Mutations in a nanobody against a septum formation initiator subfamily protein

The starting design is a nanobody (VHH) whose three binding loops, CDR1 to CDR3, sit against a mostly helical patch of its target, a septum formation initiator subfamily protein from Actinomycetes.

Starting design: EVKLVESGGGLVQPGGSLRLSCAASGFTFSNHSMGWYRQTPGKQRDLVADIYIAGSTRYGDSVKGRFTISRDNTKNTVYLQMNSLKPEDTAVYYCARLDYVDDDTILYWGQGTQVTVSS

Target: MYYLTHPVLTAAASRLETTGLMREMTHRLRCDSGLAAAYRRAHESYLAERDAIEPLGTSVSAGGMPDRVKCLHVLIAHSLAKGAGVNPLGDEAVALLAADPAAAGLIVGEQWR

The two are predicted to dock like this:
């Protein structure tokens, strides 16, 4: 399980959740099959890692994966832990955090700026 | 109240260019997806372009490569750059705010601006 522990990042993620971003991302999953496939692979990667630590034998959703976006904190934590290229919607959320003046200095790497 | 005011429409020759602007007020502009739609008489409003909160864009098939949507969050304005205009692009162009609510999309419309492509 991945979660944000830094209070500035957690607050910035919460601010993003007050926008229309999660609903917009869920809409895009319905109309962009490439994005949907990549997001499903991110979900499978997440489950494989969780099951290696504590096997649960279920397809429990995290952050709304694979079909919806319900928690940006989970998706951001996944992208920060695994690096860019694993969770496409987590990566977009991290990029938005990098543009937030309060959080920008905590997100390092050229792909995030 | 949500207010969207389009400008920049007019008469232009085939092959010409126009830039439409949409000034938004009454809401936090950067928190919403925006778009341009167009309508010819007797037809449904068609997608021209969407621009998402995250900055990615989507275009209708007939305008890809010719039209560019952009937004300026500091001016609360969305733009449509229309190049290589064709007579088929003649329509009323509407600015829209898009709200995704559960399985529905709620659209808030401007008054529209007429674009006429004619020699």
């Amino acid at each position: 399980m991945y979660y944000l522990t830094h209070p500035v990042l957690t607050a910035a993620a919460s601010r993003l959740e007050t926008t229309g971003l999660m609903r917009e991302m869920t809409h895009r999953l319905r109309c962009d099959s490439g994005l949907a496939a990549a997001y499903r692979r991110a979900h499978e990667s997440y489950l494989a890692e969780r099951d290696a630590i504590e096997p649960l034998g279920t397809s429990v959703s995290a952050g709304g994966m694979p079909d919806r976006v319900k928690c940006l904190h989970v998706l951001i934590a996944h992208s920060l832990a695994k690096g860019a290229g694993v969770n496409p919607l987590g990566d977009e959320a991290v990029a938005l955090l990098a543009a937030d003046p309060a959080a920008a200095g905590l997100i390092v790497g050229e792909q995030w700026r | 109240e949500v207010k969207l005011v389009e400008s920049g429409g007019g008469l232009v020759q085939p092959g010409g260019s126009l830039r439409l602007s949409c000034a938004a007020s009454g809401f936090t502009f950067s928190n919403h997806s925006m778009g341009w739609y167009r309508q010819t008489p007797g037809k449904q409003r068609d997608l021209v372009a969407d621009i998402y909160i995250a900055g990615s864009t989507r275009y209708g098939d007939s305008v890809k490569g010719r039209f560019t949507i952009s937004r300026d969050n500091t001016k609360n304005t969305v733009y449509l750059q229309m190049n290589s205009l064709k007579p088929e692009d003649t329509a009323v162009y509407y600015c829209a705010r898009l709200d995704y609510v559960d399985d529905d999309t709620i659209l808030y419309w401007g008054q529209g601006t007429q674009v006429t492509v004619s020699s």

All structures and effects on binding here are computed predictions, not measurements. Residues are numbered sequentially along each chain, not by an antibody scheme.

In CDR1, N31 rests on target T19, and S33 hydrogen-bonds to target E24. In CDR2, Y52 and I53 lie against target G20, L21, E24 and R28. In CDR3, Y100 covers target R23, E24 and H27, and D103 forms a salt bridge with target R30.

1. Binder N31 rests on target T19 and shares a backbone hydrogen bond with G20. Binder R58 grazes target H27 and C31, and binder T105 grazes H27. Do N31L, R58I and T105S together leave predicted affinity intact? Result: No, it drops sharply, and the starting design stays. The mutant has no reliable placement on the target, and the loss cannot be assigned to any one mutation.

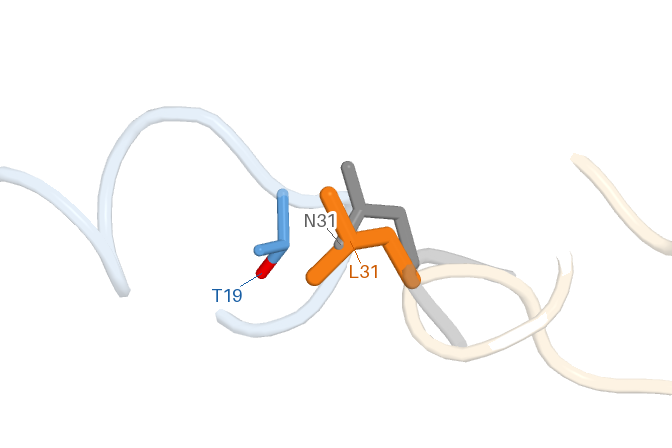
N31L is overlaid on the earlier design's pose near target T19, with the old side chain gray, the new one orange and the target blue. Only one of the repeated predictions is pictured each time, with dashes for its possible hydrogen bonds; the text counts only contacts that most of the models share.

2. Binder Y52 lies against target E24 and R28. Is predicted binding gained or reduced with Y52H? Result: Reduced. No dependable bound structure emerges. Histidine's smaller, more polar ring may cover these long target side chains less well than tyrosine does.

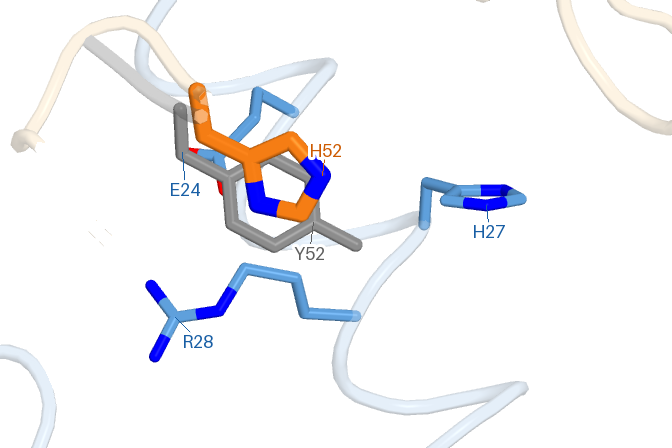
Y52H is shown with target E24, H27 and R28.

3. Binder S33 hydrogen-bonds to target E24, A54 skims target L21, E24, E92 and L96, and Y100 covers target R23, E24 and H27. Is combining S33H, A54R and Y100D a predicted upgrade over the best design so far? Result: No, it's a large downgrade. The binding position is uncertain. Enlarging two small residues could crowd the interface, while aspartate would replace a broad ring with a negative charge near target E24.

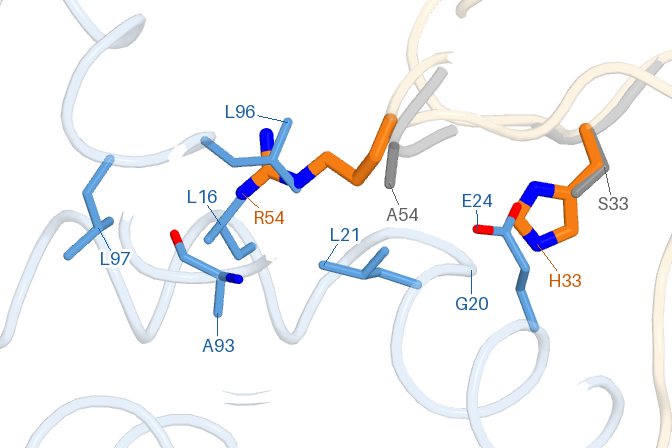
A54R and S33H are overlaid on the earlier pose, among target residues including L21, E24 and L96.

4. Binder R58 only brushes target H27 and C31. What is the predicted consequence of R58D for target engagement? Result: Probably weaker engagement. The mutant cannot be placed with confidence. Reversing the charge may matter, but arginine's faint contacts do not explain the loss.

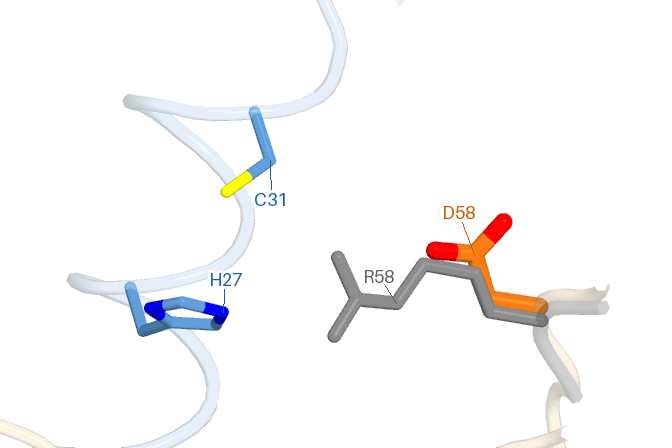
R58D is shown with target H27 and C31.

5. Binder N31 meets the target at T19 and G20, where a loop joins a helix. For predicted binding, is the N31Q mutant an upgrade or a downgrade? Result: A downgrade. Its contacts are uncertain. Glutamine keeps the amide but adds a carbon, which suggests that side-chain length matters here.

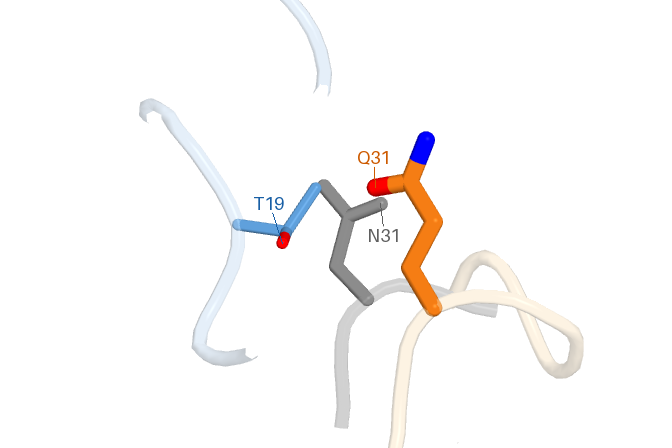
N31Q is shown beside target T19.

6. Binder I53 lies on target G20, L21 and E24, and its backbone hydrogen-bonds to E24. Binder Y100 covers target R23, E24 and H27, and binder T105 grazes H27. Is the mutant with I53K, Y100H and T105S predicted to strengthen or weaken binding? Result: It is predicted to weaken it greatly. No convincing pose is found. A charge on a largely nonpolar patch and a smaller ring at position 100 are both plausible causes.

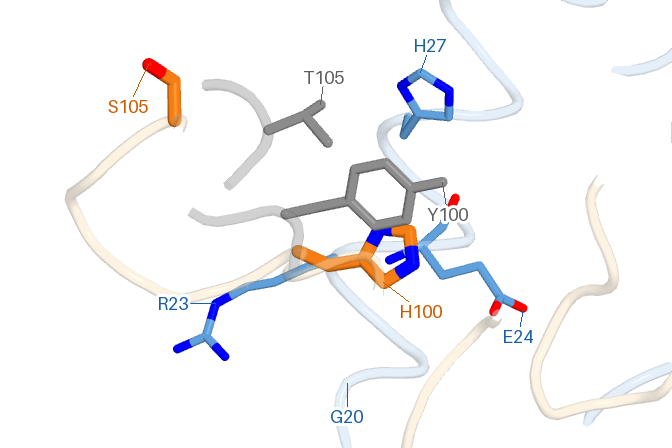
Y100H and T105S are overlaid on the earlier pose with target G20, R23, E24 and H27.

7. Binder N31 sits against target T19, with its backbone bonded to that of G20. Does N31I leave predicted affinity intact? Result: No, it drops. The bound arrangement is unclear. Since branched, nonpolar isoleucine and longer, polar glutamine both do worse, the site may prefer asparagine's particular shape and polarity.

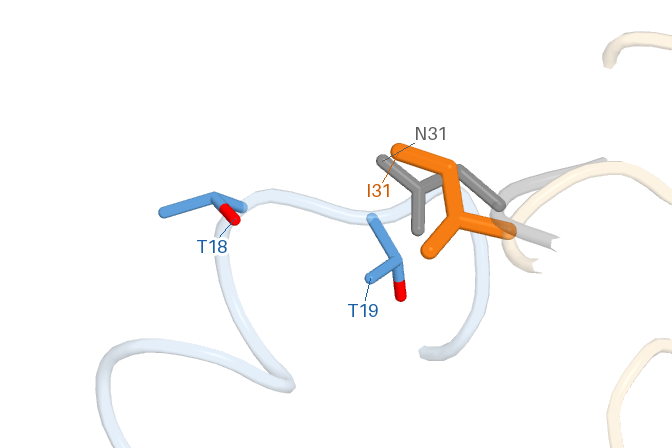
N31I is overlaid on the earlier pose beside target T18 and T19.

8. Binder I53 contacts target G20, L21 and E24, while binder D103 pairs with target R30. Is modelled binding gained or reduced with I53L and D103S? Result: Reduced. There is no trustworthy pose to inspect. Leucine branches differently from isoleucine and serine cannot form a salt bridge, so either mutation could be responsible.

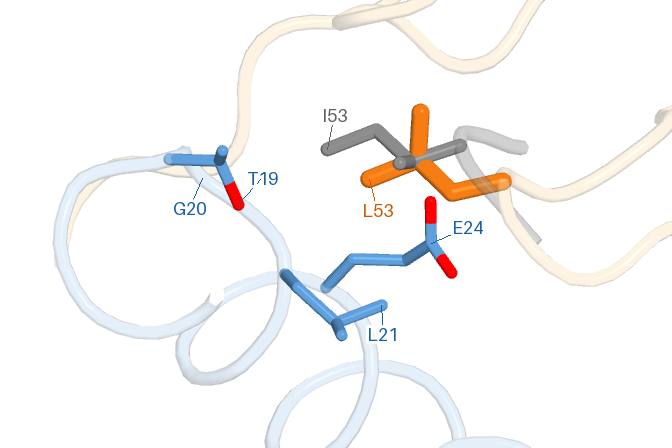
I53L is shown with target T19, G20, L21 and E24.

9. Binder R58 and T105 both lightly touch target H27, and R58 also reaches target C31. Is R58H with T105Y a predicted upgrade over the best design so far? Result: No, it's a downgrade, so the starting design still leads. The mutant's placement is unreliable, and the light original contacts do not reveal whether lost charge or added bulk is to blame.

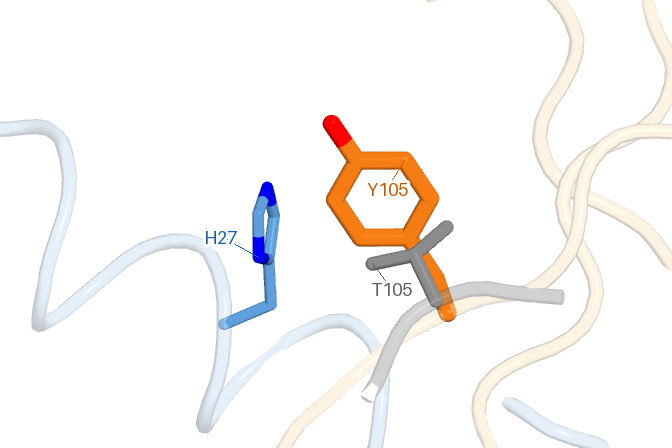
T105Y is shown beside target H27.

10. Binder R58 grazes target H27 and C31, while binder V101 and D102 skim target R23 and R30, respectively. Predict the consequence of R58K, V101T and D102E for target engagement. Result: Probably stronger engagement in the prediction, and all three mutations are carried forward. E102 forms salt bridges with target R23 and R68 and a backbone hydrogen bond to R30, although binder D103 loses its bridge to R30. Binder K58 and T101 make only light contact. Glutamate's longer reach toward the arginines is a likely explanation, but it is not tested alone.

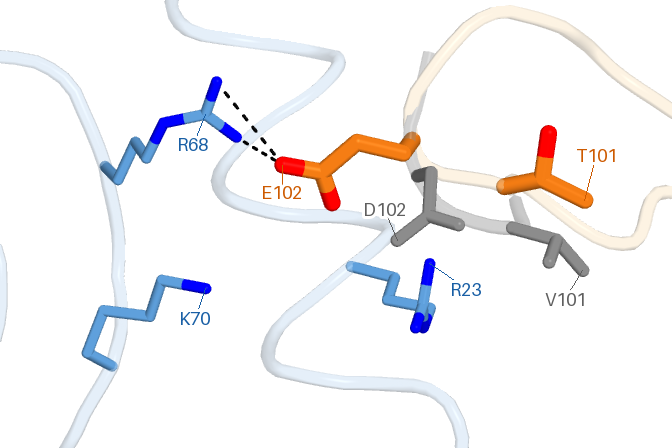
D102E and V101T are shown with target R23, R68 and K70.

11. In the best design so far, binder S56 in CDR2 hydrogen-bonds to target R28. For predicted binding, is the S56P mutant an upgrade or a downgrade? Result: An upgrade, and it is kept. Proline nestles against R28 in place of the hydrogen bond, and the backbone of binder A54 gains a hydrogen bond to target E24. The rigid ring may hold CDR2 in a shape that suits the helix.

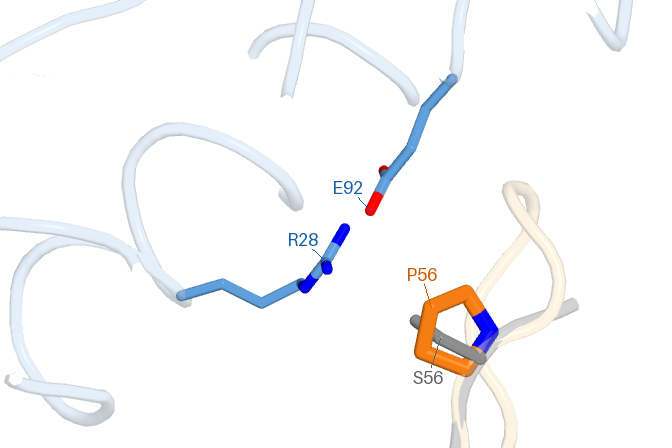
S56P is shown with target R28 and E92.

12. Binder S33 hydrogen-bonds to the negatively charged target E24. Is the S33K mutant predicted to strengthen or weaken binding? Result: It is predicted to weaken it greatly. Despite its opposite charge, lysine finds no lasting target contact. Binder Y100 gains a hydrogen bond to target H27, but binder E102 loses its backbone bond to target R30. Lysine is probably too long to pair with a glutamate so close by.

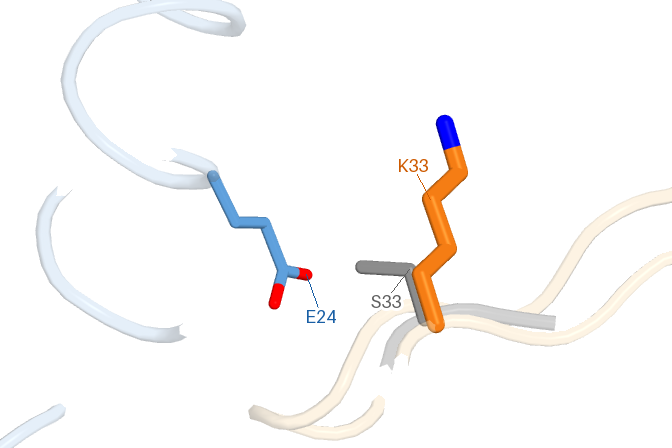
S33K is shown beside target E24.

13. Binder I53 lies on target G20, L21 and E24, Y100 covers target R23, E24 and H27, and E102 at this stage holds target R30 through a backbone hydrogen bond. Do I53P, Y100N and E102K leave predicted affinity intact? Result: No, it falls steeply. No credible pose remains. All three could contribute: proline cannot donate a backbone hydrogen bond to E24, asparagine lacks the aromatic surface, and lysine brings positive charge toward the target's arginines.

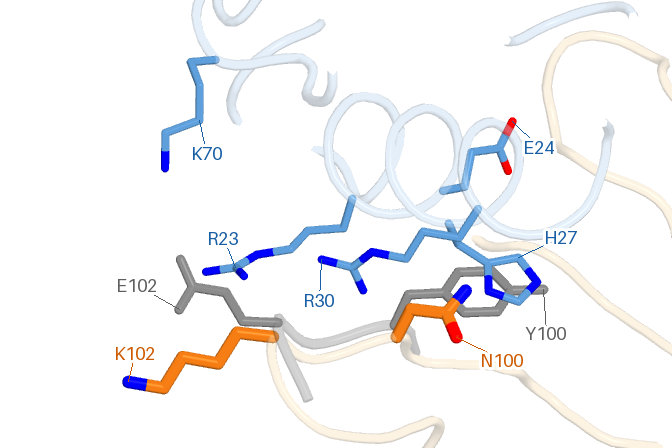
Y100N and E102K are overlaid on the earlier pose with target R23, E24, H27, R30 and K70.

14. Binder S33 bonds to target E24, Y52 lies against target E24 and R28, and P56 rests on target R28. Is computed binding gained or reduced with S33T, Y52M and P56L? Result: Greatly reduced. Each new residue keeps its predecessor's partners, but binder A54 loses both its backbone bond to target E24 and its contact with target E92. This suggests that the new side chains shift CDR2, though their separate effects are unknown.

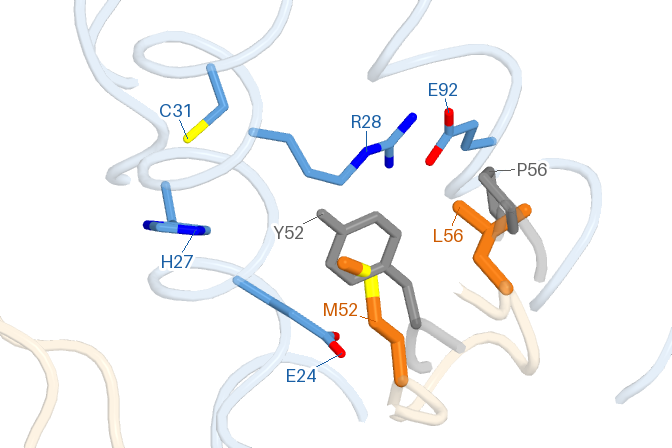
Y52M and P56L are shown with target E24, H27, R28, C31 and E92.

15. Binder S33 hydrogen-bonds to target E24, whereas binder L107 in CDR3 has no consistent target contact. Is S33A with L107Y a predicted upgrade over the best design so far? Result: Yes, it's an upgrade, and both are kept. A33 only brushes E24, Y107 still has no stable partner, and binder E102 regains a salt bridge with target R23. Small size may matter more than hydrogen bonding at position 33, consistent with the poorer histidine, lysine and threonine mutants. The contacts do not show which mutation brings the gain.

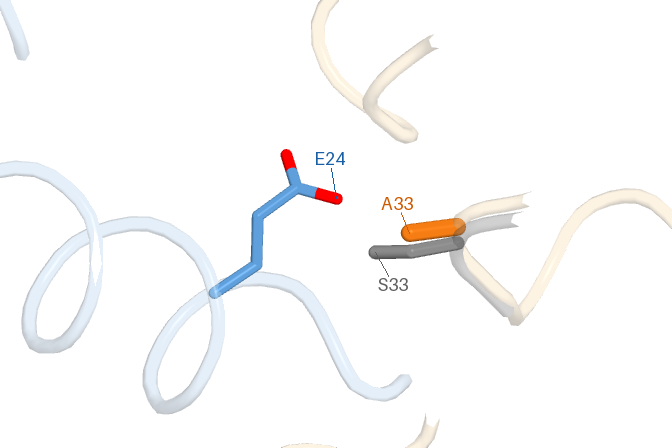
S33A is shown beside target E24.

16. Binder N31 contacts target T19 and G20, and binder P56 now rests on both target R28 and E92. What is the predicted consequence of N31S and P56L for target engagement? Result: Probably weaker engagement, so neither is kept. S31 preserves asparagine's contacts, but L56 only skims R28 and E92. Binder A54 also loses its packing against target E92, and binder E102 loses its bridge to target R23. Both mutants containing P56L loosen A54, which hints that proline supports the loop, although neither isolates that mutation.

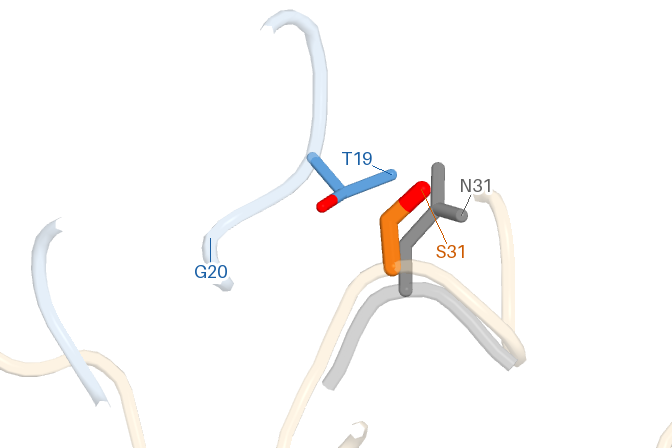
N31S is shown with target T19 and G20.

The best design overall is mutant 15, which carries S33A, S56P, R58K, V101T, D102E and L107Y. Its predicted binding is far better than that of the starting design, and its interface is modelled with moderate confidence.

Final design: EVKLVESGGGLVQPGGSLRLSCAASGFTFSNHAMGWYRQTPGKQRDLVADIYIAGPTKYGDSVKGRFTISRDNTKNTVYLQMNSLKPEDTAVYYCARLDYTEDDTIYYWGQGTQVTVSS

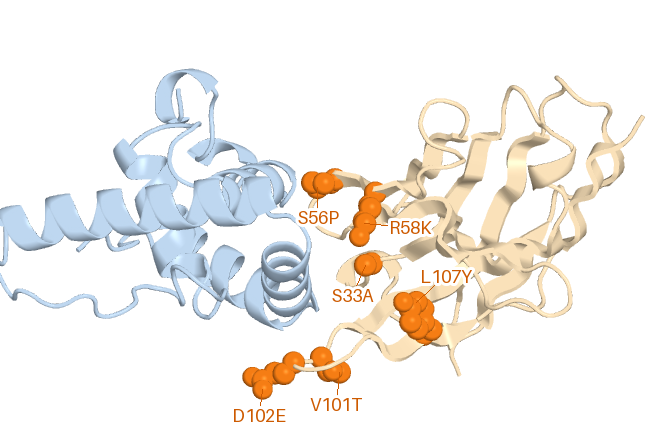
The final complex is shown with the target pale blue, the binder pale orange and the side chains that differ from the start as orange spheres.

The predictions favor a binder that fits closely around the helix bearing target E24. Binder Y52 and Y100 supply broad aromatic rings, I53 supplies nonpolar packing, and the backbones of I53 and A54 hydrogen-bond to E24. Around this core, they favor asparagine at binder position 31 against target T19, a small residue at 33, proline at 56 against target R28 and E92, and probably glutamate at 102 to reach target R23.

They disfavor glutamine or isoleucine at binder position 31, lysine at 33, histidine at 52 and aspartate at 58. Replacing I53, A54, P56 or Y100, or placing a positive charge at 102, also looks unfavorable, though that evidence comes only from combined mutations.